Interviewer: A tryptophan sits among the helices at this site on the ferritin-like domain-containing protein from Nitrospirillum. The target sequence is: MAQKTLQTMFIEELRDIYSAERQIVRALPKLAKAASADDLRQALETHLEETRGQVERLDKVFETLDTSSRSRGKKCEAMEGMLSEANELLDLGLSPEALDSAIIAAAQKVEHYEIASYGSAIAWALALGYNEAADILSETLEEEKNADQILNKASRTVNDTAAEQVRAA

The starting design, a 75-residue minibinder, is: GDDDDDDDERIHRDLLRAFAERWRAGVPPSEIAEAILRRLEAARSSSGSSSLSARSYEEYALYFRSLARRLERLS

Structure prediction before any mutation:
């Protein structure tokens, strides 16, 4: 039975993030395949590769701590809900542009949850004196922030294409 | 920009500190999360709304409710 300590809170956060990352790895291929814009599809495929590396990076973090902590991670219910909603978009019969916009919004929700989650994990790692874990987690936080900015750029590209079509008509 | 990111990170860190302190003092996690959400909503209303600010509030609310639910399962 785990004590209610900051360390227990930190380990539980890592387990939640680990579940979330593995769910994202499973979901990204389908979302990338559904994307019509090349920029969006490439962003999602690139992030899939990053996310696979982020799972491995979490394995490293668990190794710096108590290795028994990672083996039976709890399912991240928040991520399951977000990805369920993302998958529902694929069945709505949206036009290609509307679907791309919906996929970007769904992917950005995922990124923002992860940014908050890694921010929490880093803050707690630092407070507990786990400086190596904090450094490793910070690498992922920077990747998630960059992925969010890439999605912002893809969103503007979709909008620019729509605006160009209106002007040309 | 960069200044907005620094402010968001500082706010997040301050909220986490308050959350942890109250949780260790025995306050139920759901009460802590709702107090945090009231503070975030008040801050959003006083500064005026934007699409970025509204999105940040909604996503922080999702995160802190998720955190509270997870901590209640430890009880």
């Amino acid at each position: 039975m785990a004590q209610k300590t900051l360390q227990t809170m930190f380990i539980e956060e890592l387990r939640d993030i680990y579940s979330a990352e593995r769910q994202i790895v499973r979901a990204l291929p389908k979302l990338a395949k559904a994307a019509s814009a090349d920029d969006l599809r490439q962003a999602l495929e690139t992030h899939l590769e990053e996310t696979r590396g982020q799972v491995e990076r979490l394995d490293k973090v668990f190794e710096t701590l108590d290795t028994s902590s990672r083996s039976r991670g709890k399912k991240c219910e928040a991520m399951e809900g977000m990805l369920s909603e993302a998958n529902e978009l694929l069945d709505l019969g949206l036009s290609p542009e509307a679907l791309d916009s919906a996929i970007i919004a769904a992917a950005q929700k995922v990124e923002h949850y992860e940014i908050a989650s890694y921010g929490s994990a880093i803050a707690w790692a630092l407070a507990l004196g786990y400086n190596e874990a904090a450094d490793i987690l910070s690498e992922t936080l920077e990747e998630e922030k960059n992925a969010d900015q890439i999605l912002n750029k893809a969103s503007r590209t979709v909008n620019d294409t729509a605006a160009e079509q209106v002007r040309a008509a | 920009g960069d200044d907005d990111d620094d402010d968001d990170e500082r706010i997040h860190r301050d909220l986490l500190r308050a959350f942890a302190e109250r949780w260790r003092a025995g306050v139920p996690p759901s009460e802590i999360a709702e107090a945090i959400l009231r503070r975030l909503e008040a801050a959003r209303s006083s500064s005026g709304s934007s699409s970025l600010s509204a999105r940040s509030y909604e996503e922080y609310a999702l995160y802190f409710r998720s955190l509270a639910r997870r901590l209640e399962r430890l009880s």

How do they meet?

Designer: Binder helices 1 and 3 both reach that tryptophan, the target's Trp124. All structures and binding effects here are computed, and only experiments could confirm them.

Interviewer: What does the first swap, Y60D in helix 3, do?

Designer: It ranks far worse, with no reliable pose. Binder Tyr60 only grazes target Ala116, so contacts explain little. The ring may support the binder's own fold.

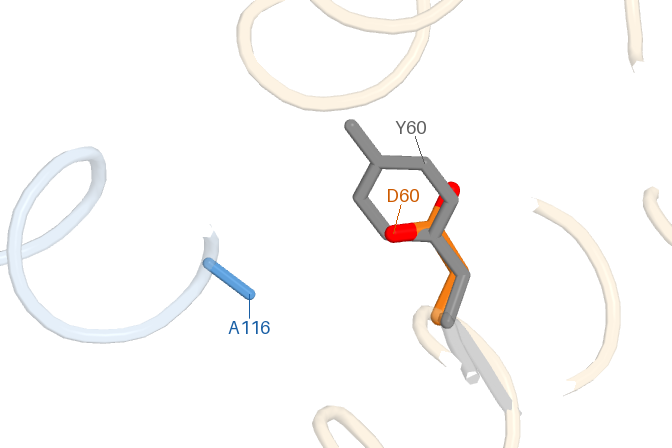
Y60D near target Ala116, with the old side chain gray, the new one orange and target residues blue. The close-ups each come from a single predicted structure, whose polar contacts are dashed; only those that persist from model to model count as bonds in the text.

Interviewer: And L16E, in helix 1?

Designer: That is a much poorer predicted binder. Leu16 rests against target Ser120 and Trp124, whereas the glutamate variant finds no convincing placement. Burying a charge there is probably costly.

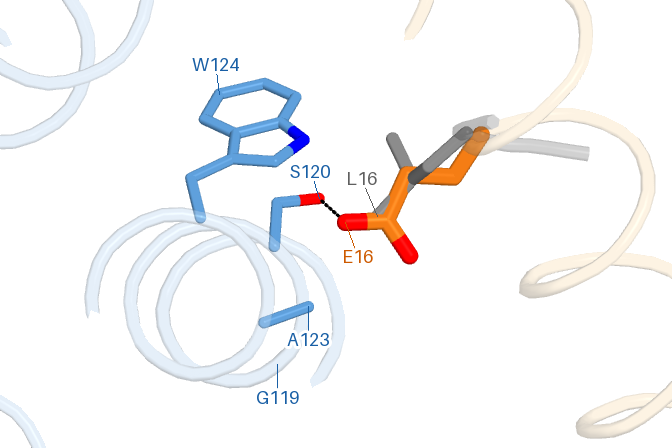
L16E beside target Ser120, Ala123 and Trp124.

Interviewer: What about H12F, on the same helix?

Designer: It is predicted to strengthen binding greatly and becomes the running best. Binder His12 touches target Ala116 and Gly119, hydrogen-bonding to Ser120 and the Ala116 backbone. Phenylalanine keeps only the packing against Ala116. Perhaps this patch of small residues suits a nonpolar ring, which is easier to strip of water.

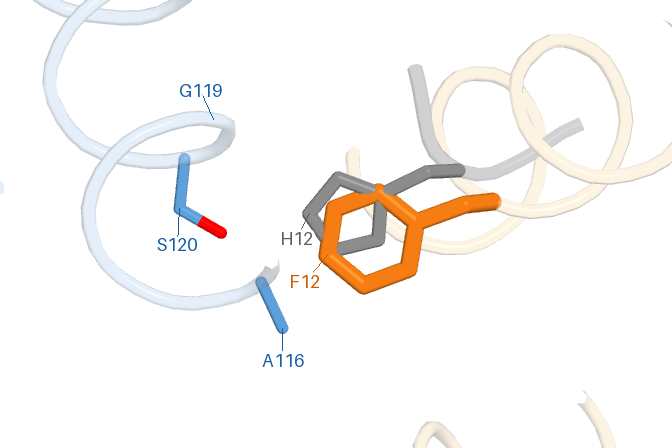
H12F with target Ala116, Gly119 and Ser120.

Interviewer: With Phe12 in place, how does Y63M fare?

Designer: Far worse in the ranking, and its pose is uncertain. Tyr63, in helix 3, lies against target Glu13, Ala116 and Ser117 and hydrogen-bonds to Glu13 and Ser120. Methionine offers neither the ring nor the hydroxyl.

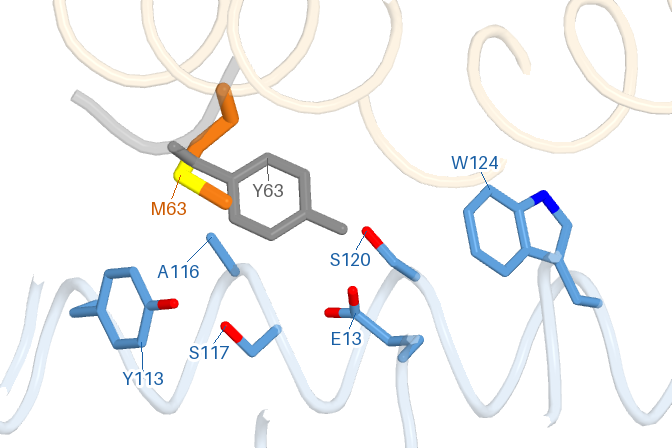
Y63M among target Glu13, Ala116, Ser117 and Ser120.

Interviewer: Further along helix 3, L71F?

Designer: It ranks about level, so leucine stays. Both side chains touch target Met9, and the ring also reaches Trp124. However, binder Trp23 loses target Thr8 and binder Arg70 loses target Glu12, possibly offsetting that gain.

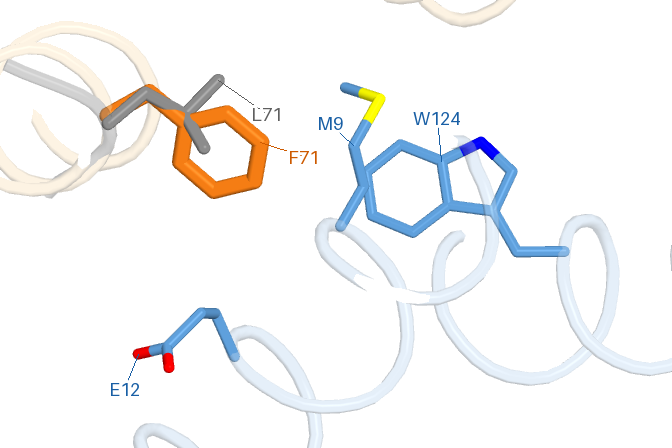
L71F near target Met9 and Trp124.

Interviewer: What happens with R55Y, also in helix 3?

Designer: The model makes it less likely to bind. Arg55 lies against target His112 and forms a salt bridge with Asp148. Tyrosine preserves the packing alone, suggesting that the charge matters.

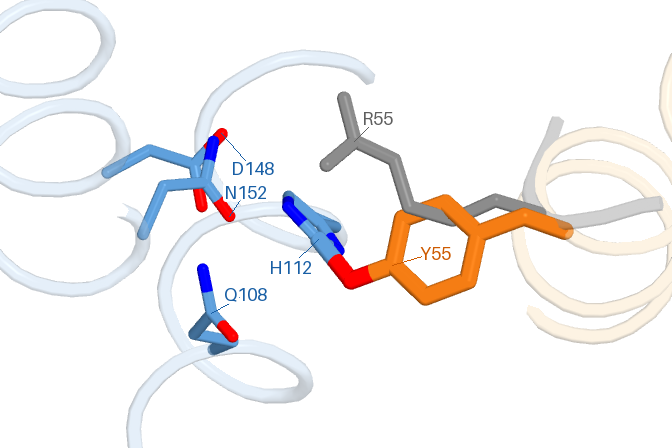
R55Y with target His112 and Asp148.

Interviewer: And R70K?

Designer: That is predicted to weaken binding sharply, leaving no dependable pose. Arg70, in helix 3, packs against target Glu12 and Asp16 and forms salt bridges with Glu13 and Asp16. Lysine keeps the charge, but presumably cannot span two carboxylates as arginine's broad tip does.

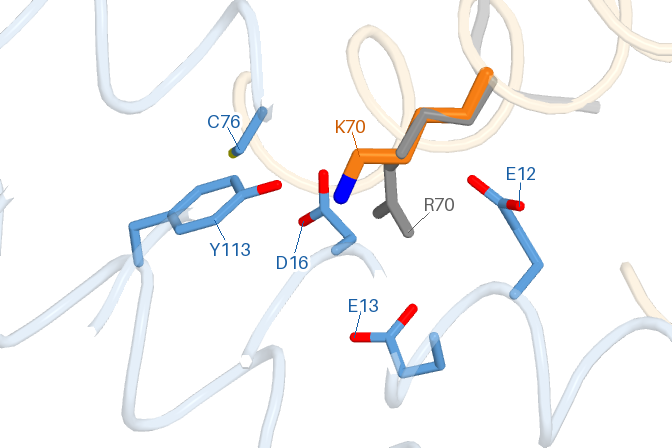
R70K, overlaid on the earlier design's pose, near target Glu12, Glu13 and Asp16.

Interviewer: What about G26N, in the loop after helix 1?

Designer: Predicted binding is essentially unchanged, and glycine remains. Gly26 just brushes target Lys4, while asparagine hydrogen-bonds to it. Such a bond at the edge may be worth little more than one to water.

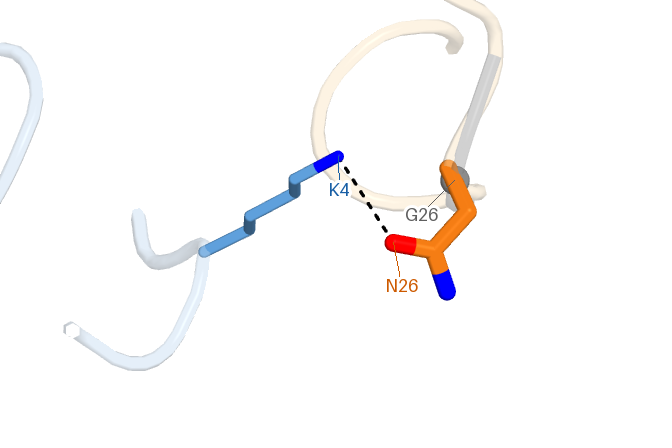
G26N beside target Lys4.

Interviewer: Back in helix 1, E9L?

Designer: It ranks worse. Binder Glu9 forms a salt bridge with target Lys145, and leucine makes no lasting contact in exchange. The lost charge pair is the likely cause.

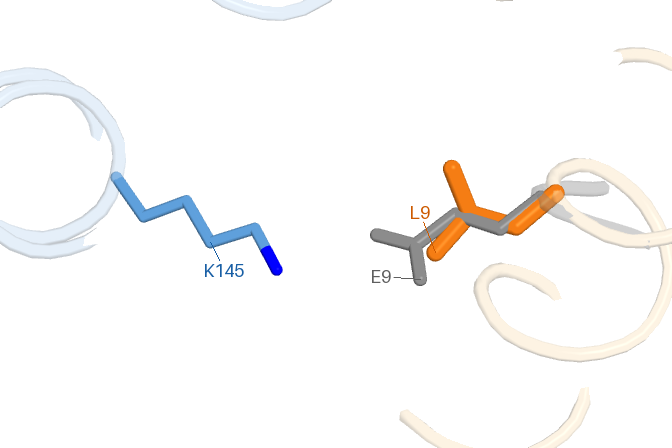
E9L near target Lys145.

Interviewer: How does L67M do, in helix 3?

Designer: It is about as likely to bind, by the model, and is not kept. Leucine and methionine both rest on target Trp124, so either nonpolar chain seems adequate, although binder Arg70 slips off target Glu12.

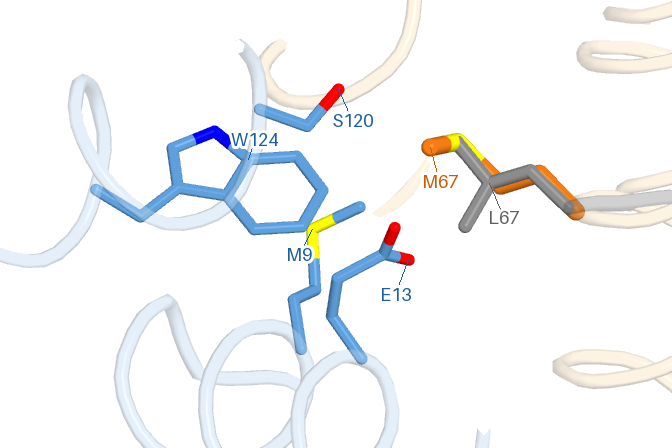
L67M with target Met9 and Trp124.

Interviewer: And R24E, near the end of helix 1?

Designer: This is a better predicted binder and joins Phe12 in the running best. Arg24 touches target Thr5. Glutamate keeps that contact, packs against Leu6 and hydrogen-bonds to its backbone, plausibly accepting from an exposed amide. Binder Trp23 also gains a bond to the Thr5 backbone. These gains seem to outweigh lost packing by binder Ala20, Trp23 and Leu62 on target Met9, Thr8 and Tyr113, respectively.

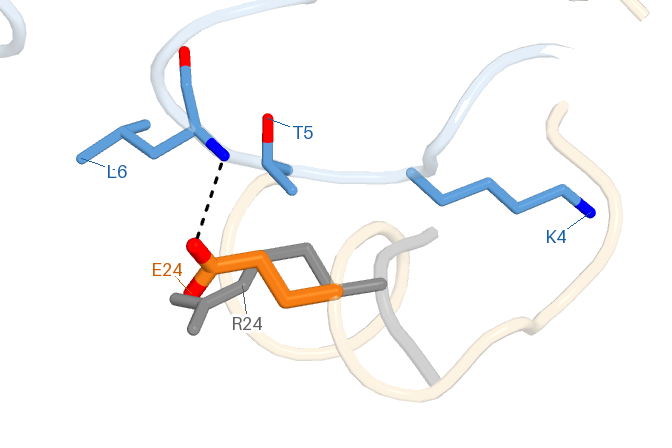
R24E beside target Lys4, Thr5 and Leu6.

Interviewer: What does R44K do, in helix 2?

Designer: The ranking hardly moves, so arginine stays. Neither side chain makes steady contact with the target.

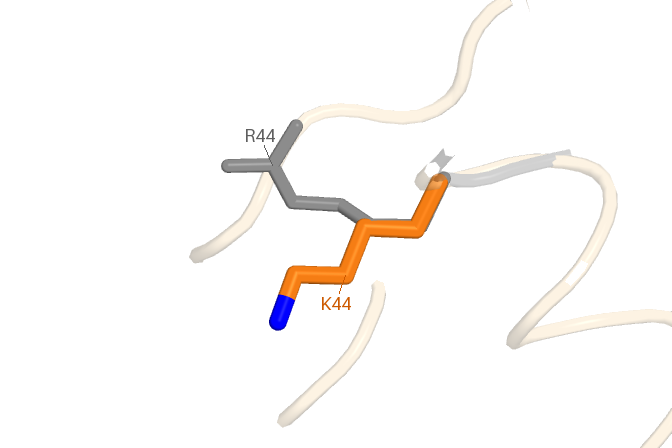
R44K, with no target residue close enough to draw.

Interviewer: What about L16S, in helix 1?

Designer: It is predicted to weaken binding. Serine still touches target Ser120 and Trp124, adding a hydrogen bond to Ser120 and one from its backbone to Trp124. Binder Phe12 and Ala20 gain packing, while Trp23, Arg70 and Leu71 each lose a contact. Together with L16E, this suggests the position needs nonpolar bulk more than hydrogen bonds.

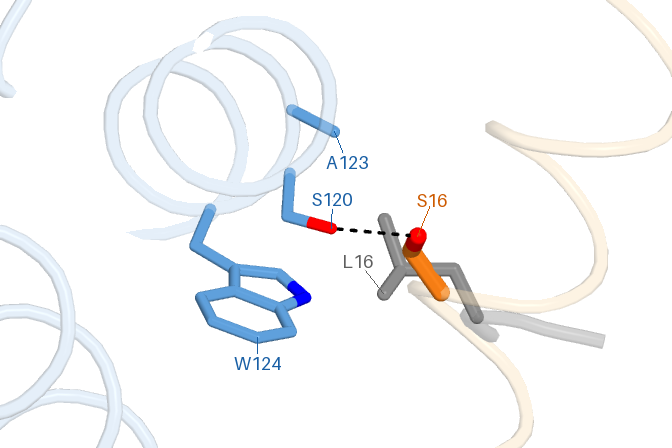
L16S with target Ser120, Ala123 and Trp124.

Interviewer: And E59I, in helix 3?

Designer: It ranks better and is carried forward. Glu59 touches and hydrogen-bonds to target His112. Isoleucine gives up the bond but nestles against Lys109, His112 and Tyr113, whose carbon chain and rings probably suit a nonpolar partner. Binder Arg55 now hydrogen-bonds to His112, Glu58 pairs with Lys109, and Leu62 reaches target Ala78, though binder Tyr63 loses its packing on Ser120.

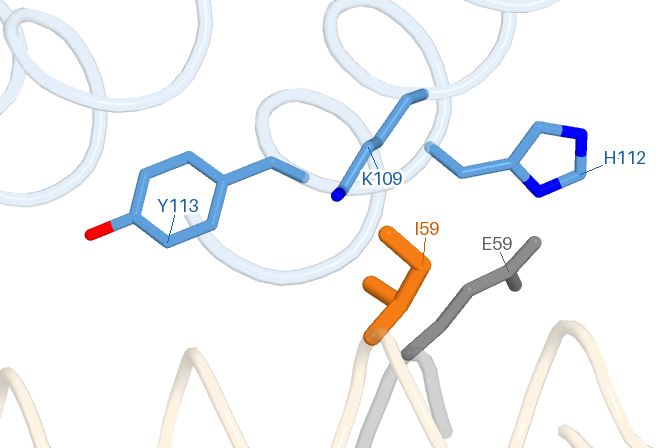
E59I among target Lys109, His112 and Tyr113.

Interviewer: How about A35R, in helix 2?

Designer: It is neither a better nor a poorer predicted binder, so alanine remains. Even the long arginine finds no stable partner on the target.

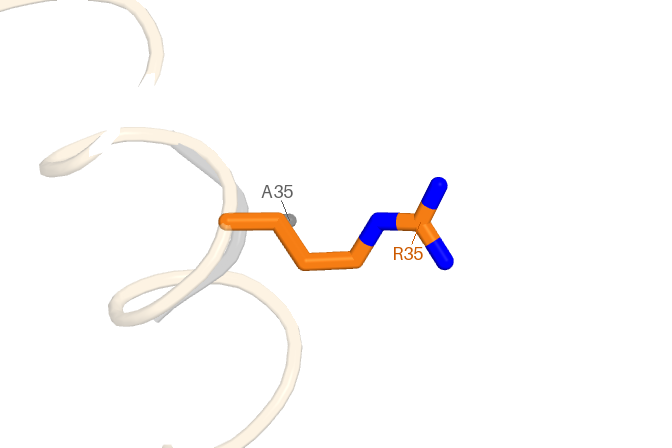
A35R, with no target residue within drawing range.

Interviewer: What does Y63R do?

Designer: By the model, it is far less likely to bind. Arginine retains tyrosine's packing on target Tyr113, Ala116 and Ser117, forms a salt bridge with Glu13 and hydrogen-bonds to Ser117, but loses the Ser120 bond. Binder Tyr60 and Leu74 gain contacts, while Gly26 and Arg70 each lose one. That exchange hardly explains so large a drop. Given Y63M too, I infer that this spot needs a rigid ring with a hydroxyl.

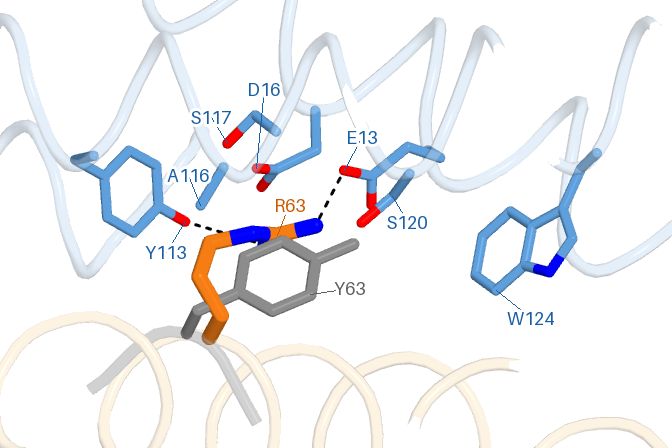
Y63R among target Glu13, Tyr113, Ala116, Ser117 and Ser120.

Interviewer: And W23Y, in helix 1?

Designer: It ranks much the same, and tryptophan stays. Both rings lie against target Lys4 and Met9. The hydrogen bond moves from the target's Thr5 backbone to that of Gln3, and binder Ala20 regains Met9, apparently an even trade.

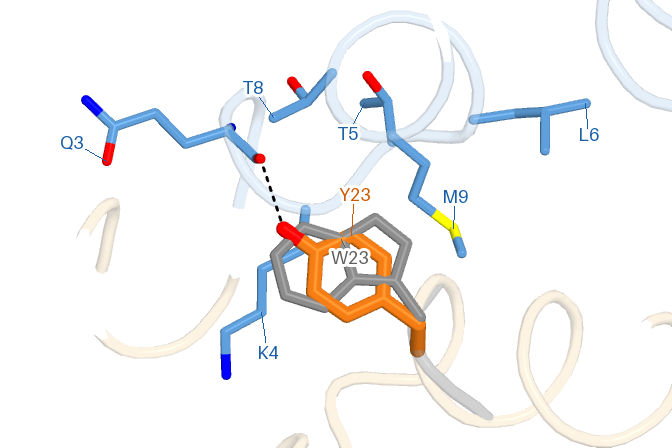
W23Y near target Gln3, Lys4, Thr5 and Met9.

Interviewer: Which design is best overall?

Designer: H12F/R24E/E59I, which ranks far better than the start and has a confidently predicted interface. Its sequence is: GDDDDDDDERIFRDLLRAFAERWEAGVPPSEIAEAILRRLEAARSSSGSSSLSARSYEIYALYFRSLARRLERLS

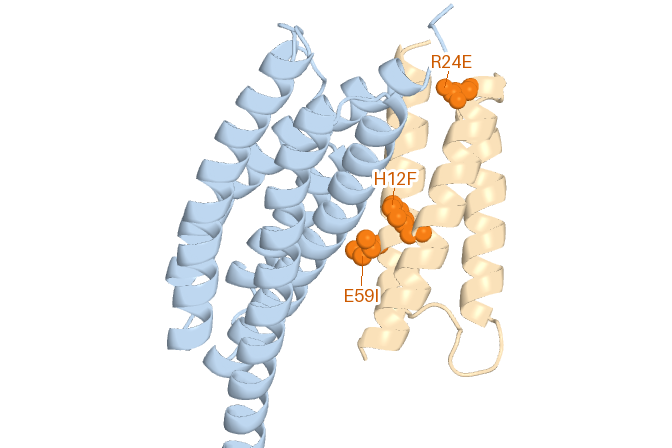
The final complex, with the target pale blue, the binder pale orange and the changed side chains as orange spheres.

Interviewer: So what does this target want from a binder?

Designer: The predictions favor nonpolar side chains against its helices: Phe12 on target Ala116, Leu16 on Ser120 and Trp124, and Ile59 on Lys109, His112 and Tyr113. They especially favor binder Tyr63 between target Glu13 and Ser120, and binder Arg70 across target Glu13 and Asp16.

Around that core, they favor binder Glu9 facing Lys145, Arg55 by His112, and Glu24 at the Leu6 backbone. Binder positions 23, 67 and 71 tolerate the similar side chains tried, and the swaps at 26, 35 and 44 make little difference.

On the binder, the predictions argue against aspartate at 60, polar residues at 16, removing the charges at 9 and 55, and replacing Tyr63 or Arg70, even when the substitute looks chemically reasonable.